# Nanobody variants against a bacterial RNA-binding S4 domain-containing protein

The starting design is a nanobody (VHH) that sits against a bacterial RNA-binding S4 domain-containing protein using all three CDRs and part of its framework.

Target sequence: MPSTQPITEDYIKLDSFLKWQNLVDTGGAAKQMIQDGEIRVNGKIETRRGRKLVKGDKVTFKGKTLTVEI

Starting nanobody sequence: ELQLVESGGGLVQAGGSLTVSCAASGDTAGIKVSGWSRQAPGKERELVAEIFRDGRTNYADTVKGRFTISRDNAKNTLYLQMNSLKPEDTAMYYCASLSSVSGGGIAVHWGQGTQVTVSG

Co-folded model of the target and the binder:
């Protein structure tokens, strides 16, 4: 099970990460993709657009996995 | 506050070259990643190049070998050198950054864009 450690340092929200990666054009599109269960974080489906991602987290969509590099 | 202002766009013939620039001002110390995205009419925005704090770069397949991202830290200026330009490179080019913000976290910042038009 992934740890649910408090986030005290650098993080990027999931919807912002998807926008940076150009997986969505808008925040609304990011929200829809996430809420539809199309995104996994560290292997687990994530439906919260505001999920805080830290360096090293892995985001998976459409068979591709990206590592958060912040 | 971090502000990003693009310049250097314009009209260029196919096969030509153009450099666009992005001046960063304000809270530039928090920048973690800088990059260029583009959006052509009727198309999705595409991240074309990024440069990390440690100097690593990454490029979209559509521009590899033709575009070079670079940065001048003394001037807080990001560059995109575009060579062998094609009509399909026509787009609004946006400077972007991932940077720390007050209150915690990292946010995406975009500039207003500079138009690049490739004729021929």
């Amino acid at each position: 099970m992934p740890s649910t450690q408090p986030i005290t340092e650098d993080y990027i929200k999931l919807d912002s990460f998807l926008k940076w990666q150009n997986l969505v054009d808008t925040g609304g599109a990011a929200k829809q993709m996430i809420q539809d269960g199309e995104i996994r974080v560290n292997g687990k489906i994530e439906t919260r657009r505001g999920r805080k991602l830290v360096k090293g987290d892995k985001v998976t969509f459409k068979g591709k996995t990206l590592t958060v590099e912040i | 506050e971090l502000q990003l202002v693009e310049s250097g766009g314009g009209l260029v013939q196919a096969g030509g070259s153009l450099t666009v620039s992005c001046a960063a001002s304000g809270d530039t110390a928090g920048i973690k990643v800088s990059g260029w995205s583009r959006q052509a009419p009727g198309k999705e925005r595409e991240l074309v190049a990024e440069i990390f704090r440690d100097g690593r770069t990454n490029y979209a397949d559509t521009v590899k070998g033709r575009f070079t991202i670079s940065r001048d830290n003394a001037k807080n200026t990001l560059y995109l050198q575009m060579n062998s330009l094609k009509p399909e490179d026509t787009a609004m080019y946006y400077c972007a950054s991932l940077s720390s913000v007050s209150g915690g976290g990292i946010a995406v910042h975009w500039g207003q864009g500079t138009q690049v038009t490739v004729s021929g």

All structures and binding effects described here are computational predictions, not experimental measurements. Numbering is sequential along each chain and follows no antibody scheme.

Binder V33, A96, L98 and V108 surround W20 on a target helix, and binder E50 hydrogen-bonds to it. In CDR3, I106 lies against target loop residues D10, Y11, I12 and I70 and pairs its backbone with that of Y11. Binder K32 and R56 form salt bridges with target D10 and E69, respectively, and binder F52 also rests on E69. In the framework, L47 meets target N22, while E44 lies near the similarly charged target D25.

All mutations are in the binder. Each design is built from and compared with the parent sequence, meaning the best design up to that point.

## CDR3 along the target Y11 loop

The G105V design should bind the target about as well as the parent sequence. Glycine at this CDR3 position only grazes target Y11, whereas valine rests against it. Binder G104 gains a backbone hydrogen bond to Y11, but binder I106 loses contact with target I70. These changes may offset each other, and the mutation is not retained.

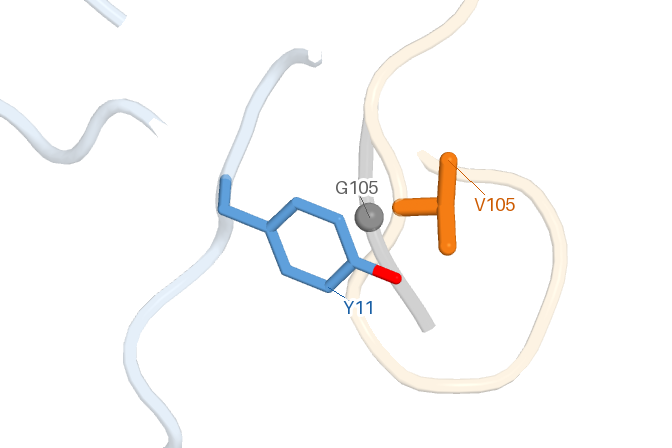
G105V beside target Y11, with the old side chain in gray, the new one in orange and target residues in blue. Throughout, dashed lines are the polar contacts of just the one model drawn; the text follows the consensus of the predictions, so the two can differ.

G105L is predicted to make the nanobody bind better. Leucine contacts both Y11 and K13 of the target, and the backbone bond between binder G104 and Y11 appears again. Since valine also gives that bond, the advantage plausibly comes from leucine's longer reach to K13, whose aliphatic stem offers a nonpolar surface. This design becomes the parent sequence.

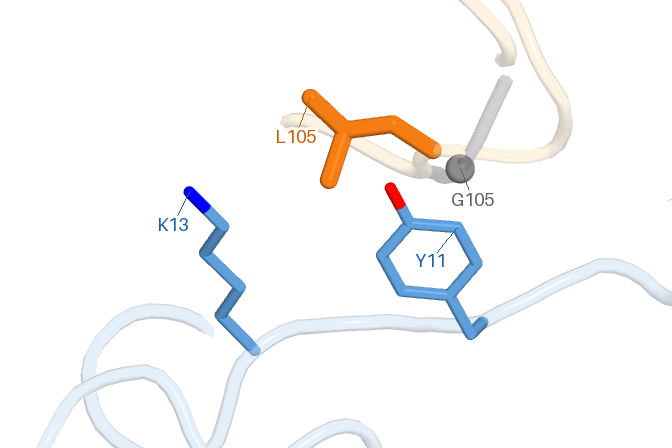
G105L with target Y11 and K13.

Predicted binding after G103P+I106L is essentially unchanged. Proline at CDR3 position 103 remains as peripheral to target Y11 as glycine. Leucine at 106 preserves the backbone pairing and exchanges target I12 for I70, apparently an even trade of hydrophobic partners. Neither mutation is carried forward from this design.

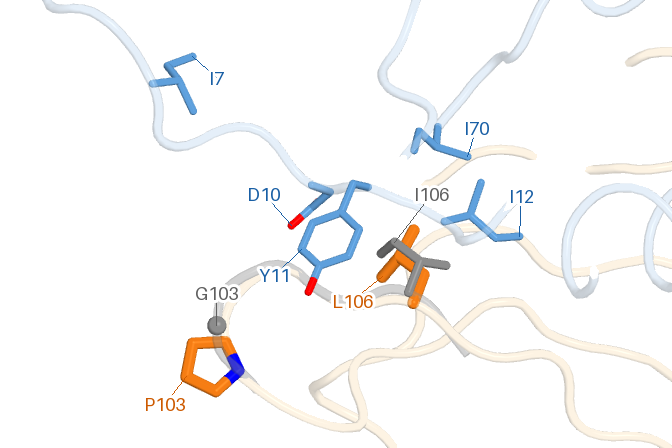
G103P+I106L with target I7, D10, Y11, I12 and I70.

## The surroundings of target W20

Set against the parent sequence, L98Y is a weaker predicted binder. The CDR3 leucine lies against target I12 and W20, but the tyrosine design cannot be placed reliably, so its contacts are unknown. A larger, rigid ring may fit this space poorly. Leucine stays.

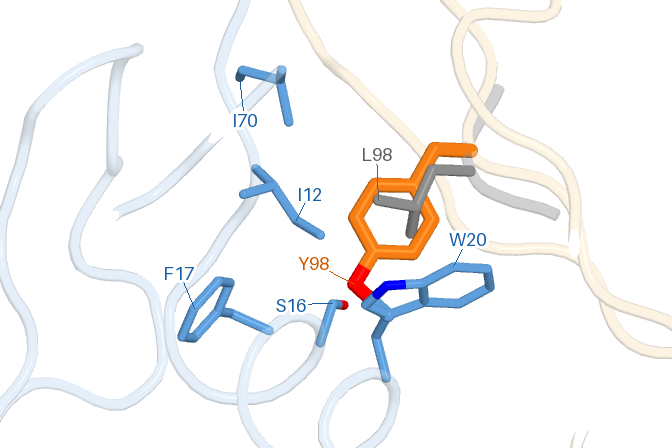
L98Y with target I12, S16, F17, W20 and I70.

Against the target, G35K is computed to perform far better than the parent sequence. The CDR1 glycine scarcely reaches target W20, while lysine lies along it and hydrogen-bonds to its backbone. Lysine probably suits this site because its hydrocarbon chain can cover the tryptophan while its amine reaches a carbonyl oxygen. Binder W110 also gains contact with target N22, although binder E50 loses its bond to W20 and binder L98 loses target I12. G35K joins G105L in the parent sequence.

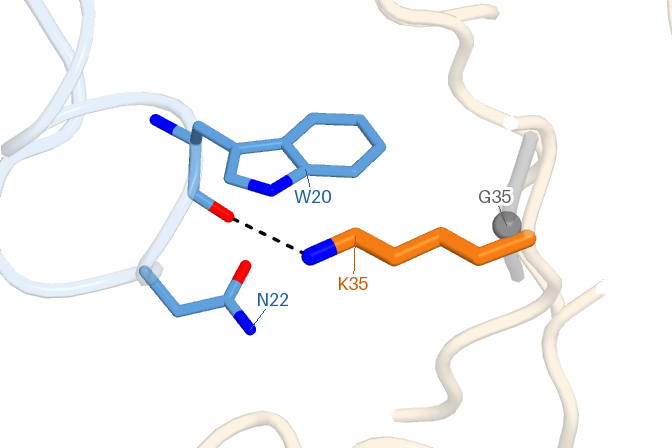
G35K with target W20 and N22.

V108I roughly matches the parent sequence in predicted binding. The extra carbon lets this CDR3 residue reach K19 on the target helix while keeping S16 and W20. Binder L98 regains target I12 and binder S100 hydrogen-bonds to target D10, but binder R45 and W110 both leave target N22. Gains and losses appear to balance, and the parent sequence is unchanged.

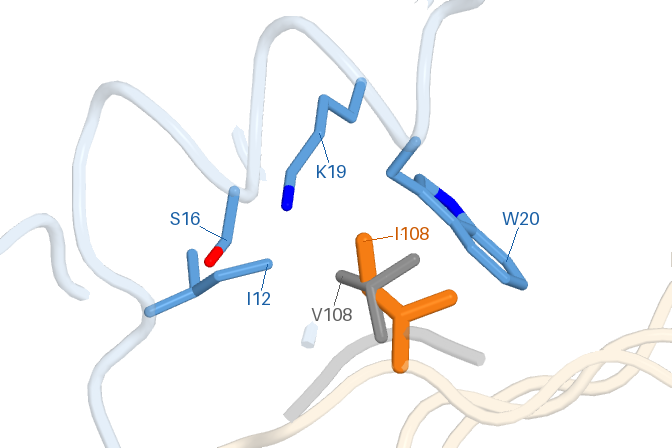
V108I with target I12, S16, K19 and W20.

## The target D10–K13 segment and E69

The I106Y design is expected to bind far less tightly than the parent sequence. Tyrosine keeps the backbone bond to target Y11, reaches target I70 and hydrogen-bonds to target D10. However, it no longer packs against Y11, and binder K32 loses its salt bridge to D10. The new hydrogen bond seems a poor replacement for these interactions, and the mutation is dropped.

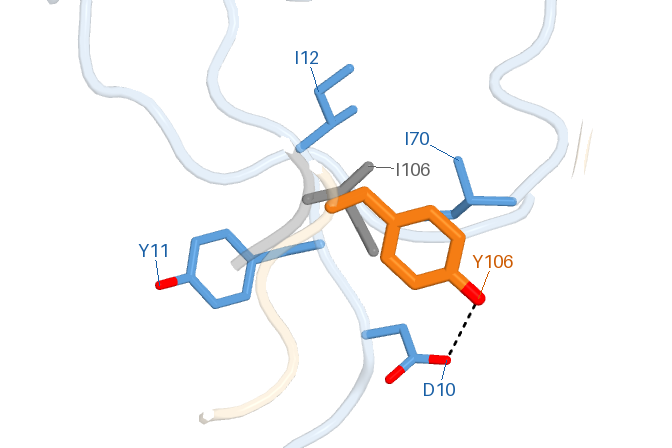
I106Y with target D10, Y11, I12 and I70.

L105S makes the nanobody bind worse in the predictions. The short, polar serine still touches target Y11 but no longer reaches K13, consistent with a role for leucine's length. A new hydrogen bond from binder S37 to target N22 and contact between binder I106 and target I70 apparently do not compensate. L105 is kept.

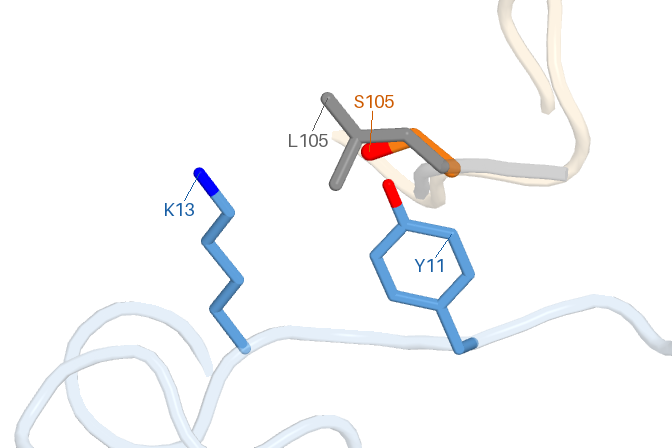
L105S with target Y11 and K13.

Modelled binding after R56K+L105I is reduced. In CDR2, lysine preserves arginine's charge but loses the salt bridge to target E69, perhaps because it is shorter. Isoleucine at 105 keeps target Y11 and loses K13. Either loss could contribute, and the pair is not adopted.

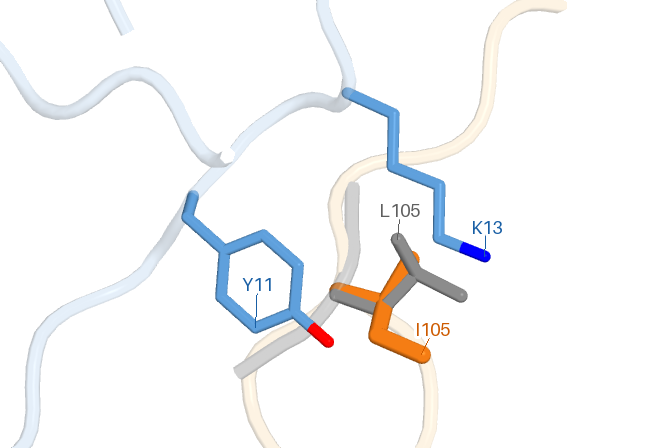
L105I, from R56K+L105I, with target Y11 and K13.

## The CDR3 base facing target W20

Compared with the parent sequence, L98F is a much weaker predicted binder. Leucine contacts target W20 in this background, and phenylalanine adds target I12 and I70, while binder F52 separates from target E69. These contacts do not readily explain so large a decline, though the ring may crowd the site. The mutation is discarded.

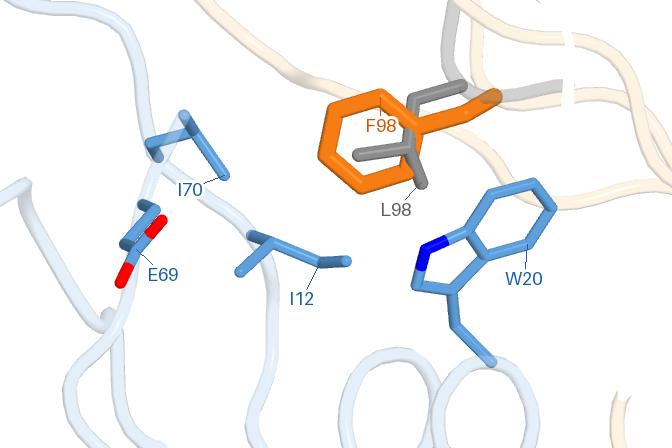
L98F with target I12, W20, E69 and I70.

The L98V+G103Y design is computed to perform far worse against the target. In the parent sequence, L98 rests on target W20 and G103 only skims target Y11. The double mutant has no dependable bound structure, so the effect of shortening one residue cannot be separated from that of enlarging the other. Neither is retained.

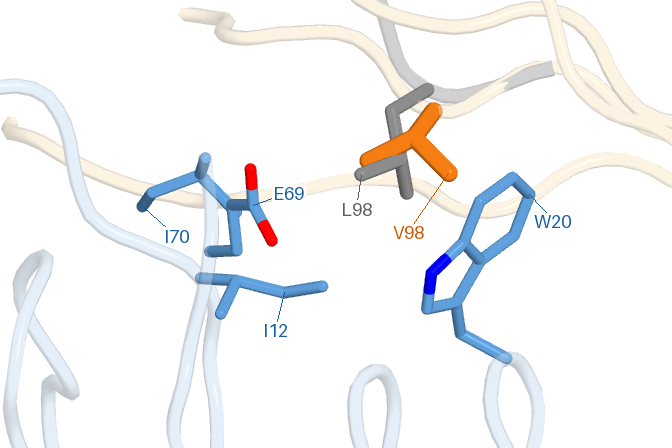
L98V, with the L98V+G103Y design laid onto the parent pose, beside target I12, W20, E69 and I70.

S97T stands about level with the parent sequence in predicted binding. Both serine and threonine are marginal to target W20, so the added methyl group seems to have little to engage. Binder F52 loses target E69 without an evident penalty, which suggests that this contact alone matters little. Serine remains.

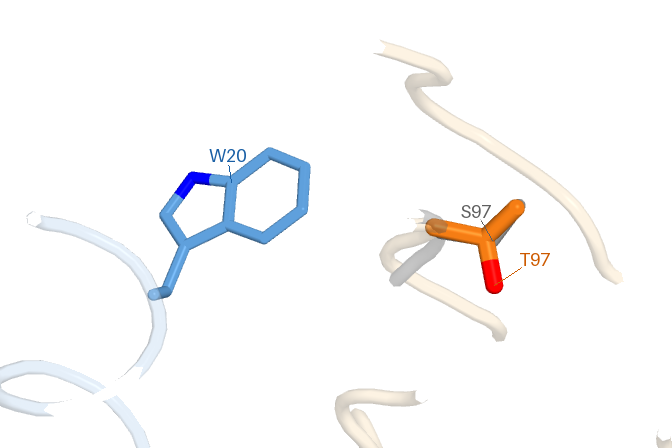
S97T with target W20.

## CDR3 across the target loop and helix

The I106F design should bind less tightly than the parent sequence. Like tyrosine, phenylalanine keeps the backbone pairing and reaches target I70 but gives up packing on target Y11. The salt bridge from binder K32 to target D10 again disappears, and binder F52 leaves target E69. The shared pattern suggests that the aromatic ring itself disturbs the fit around D10 and Y11. The parent sequence stands.

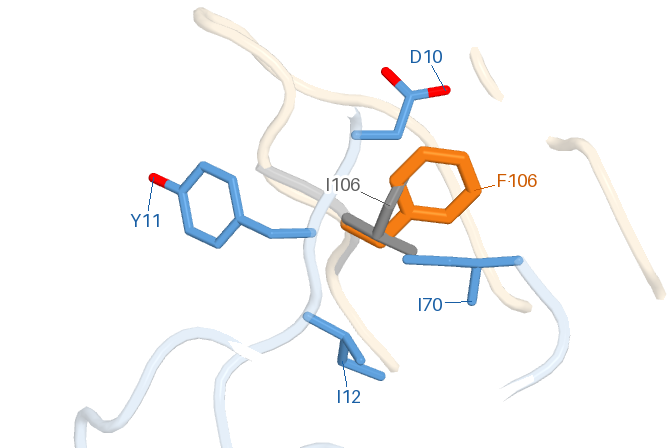
I106F with target D10, Y11, I12 and I70.

S97F+G104L is predicted to make binding far worse. In the parent sequence, S97 hardly meets target W20, and G104 pairs its backbone with target Y11. No reliable placement emerges for the mutant. Bulk at 97 or loss of glycine's flexibility at 104 could be responsible, and both mutations are set aside.

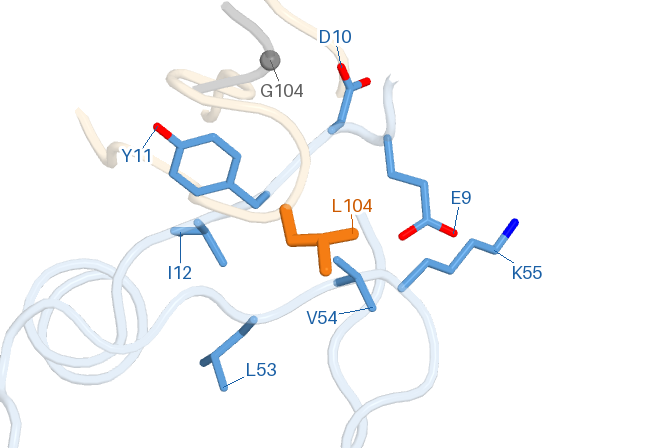
G104L, with the S97F+G104L design laid onto the parent pose, near target E9, D10, Y11, I12 and K55.

Computed binding after L105I alone is reduced. Isoleucine again holds target Y11 without reaching K13, and binder F52 loses target E69. Leucine and isoleucine are isomers, so shape probably matters here, with branching farther from the backbone helping leucine span Y11 and K13. L105 is retained.

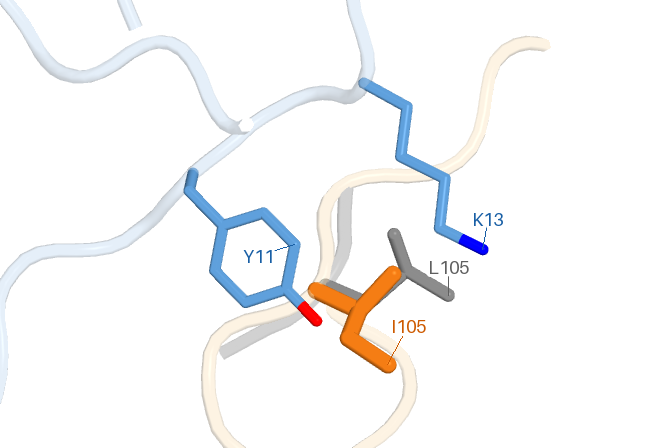
L105I with target Y11 and K13.

Relative to the parent sequence, A96I is a far weaker predicted binder. Isoleucine at the CDR3 base contacts target W20, as alanine does, but the nanobody shifts on the target. Binder F52 and W110 lose target E69 and N22, respectively. The larger side chain likely acts as a wedge where a methyl group fits, and alanine stays.

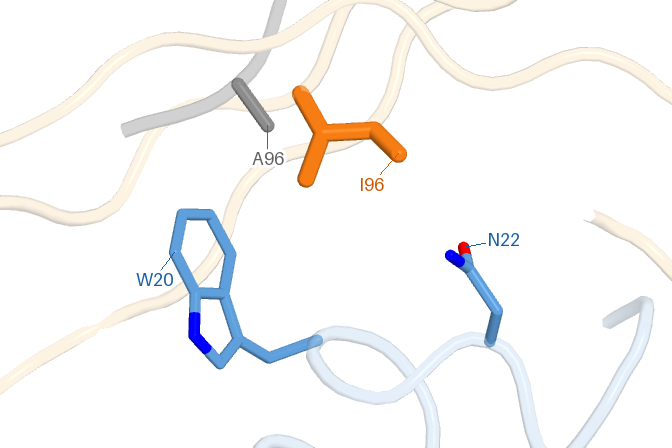
A96I with target W20 and N22.

Against the target, L98V+I106L is expected to perform worse than the parent sequence. Both positions keep their existing partners and add target I70, while binder F52 loses target E69. The contacts do not clearly account for the decline, although the shorter valine may fill the space beside W20 less well. The pair is not carried forward.

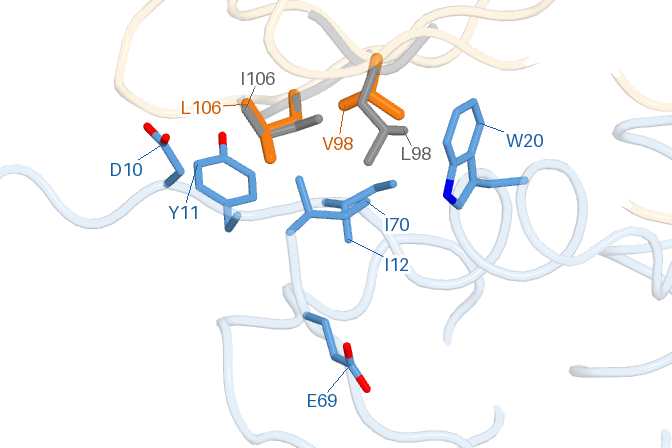
L98V+I106L with target D10, Y11, I12, W20, E69 and I70.

F52E+L98V underperforms the parent sequence in predicted binding. The CDR2 phenylalanine rests on target E69, whereas glutamate finds no lasting partner and may be repelled by that acidic residue. Valine at 98 still contacts target W20. Because L98V also occurs in other weaker designs, the decline cannot be assigned to F52E. Neither mutation is kept.

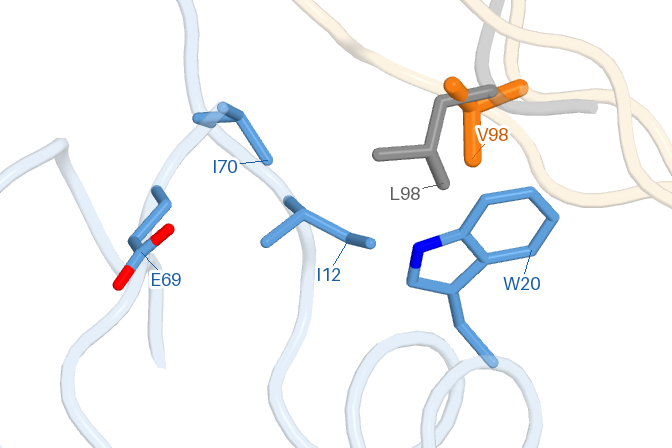
L98V, from F52E+L98V, with target I12, W20, E69 and I70.

The I106L+V108I design is expected to bind more tightly than the parent sequence. L106 exchanges target I12 for I70 while keeping D10, Y11 and the backbone bond, and I108 adds target K19 to S16 and W20. Binder L98 regains target I12, and binder W110 loses target N22. V108I alone is neutral, as is I106L alongside G103P in an earlier parent sequence, so the gain may reflect complementary packing across the loop and helix. Both mutations are adopted.

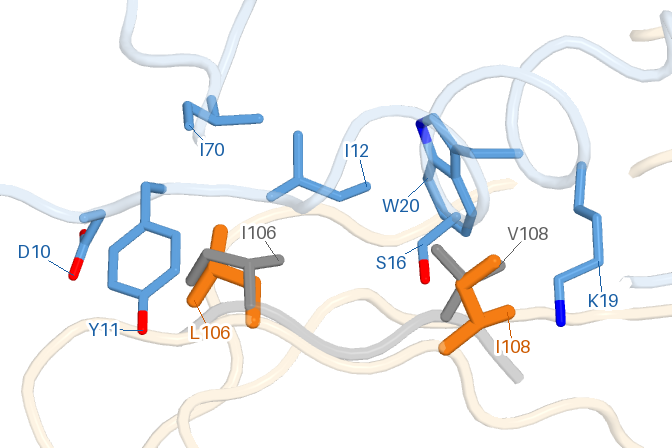
I106L+V108I with target D10, Y11, I12, S16, K19, W20 and I70.

## The interface as a whole

The best design overall is G35K+G105L+I106L+V108I. It has a confidently modelled interface and is predicted to bind far better than the starting design.

Final nanobody sequence: ELQLVESGGGLVQAGGSLTVSCAASGDTAGIKVSKWSRQAPGKERELVAEIFRDGRTNYADTVKGRFTISRDNAKNTLYLQMNSLKPEDTAMYYCASLSSVSGGLLAIHWGQGTQVTVSG

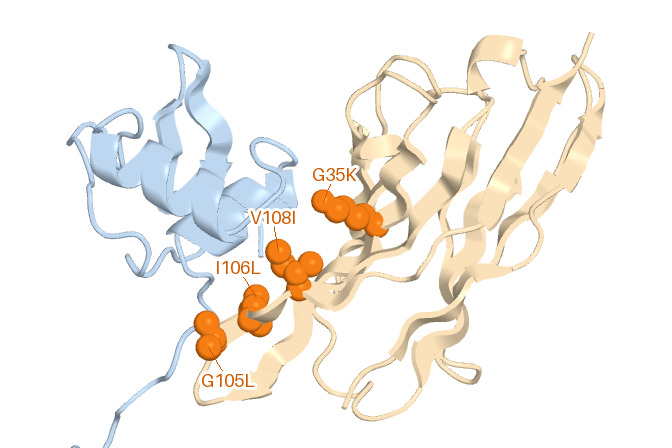
The whole final complex, with the target in pale blue, the binder in pale orange and side chains that differ from the start as orange spheres.

The predictions favor a binder that surrounds target W20 with closely fitted aliphatic groups: V33, a small A96, L98, and K35, which also bonds to the tryptophan's backbone. Along the target Y11 loop, they favor backbone pairing through binder G104 and position 106, with leucine at 105 spanning target Y11 and K13. Binder L106 and I108 are favored as a pair, reaching target I70 and K19. Binder K32 and R56 supply positive partners for target D10 and E69.

The predictions disfavor aromatic residues at binder positions 98 and 106, the bulk of isoleucine at 96, and short or β-branched residues at 105. Designs containing L98V, F52E, R56K, S97F, G103Y or G104L also fare worse, although these mutations appear only in combinations. Added contacts alone do not ensure better predicted binding, and this target appears to prefer side chains that fill the available space while preserving the neighboring salt bridges and the overall pose.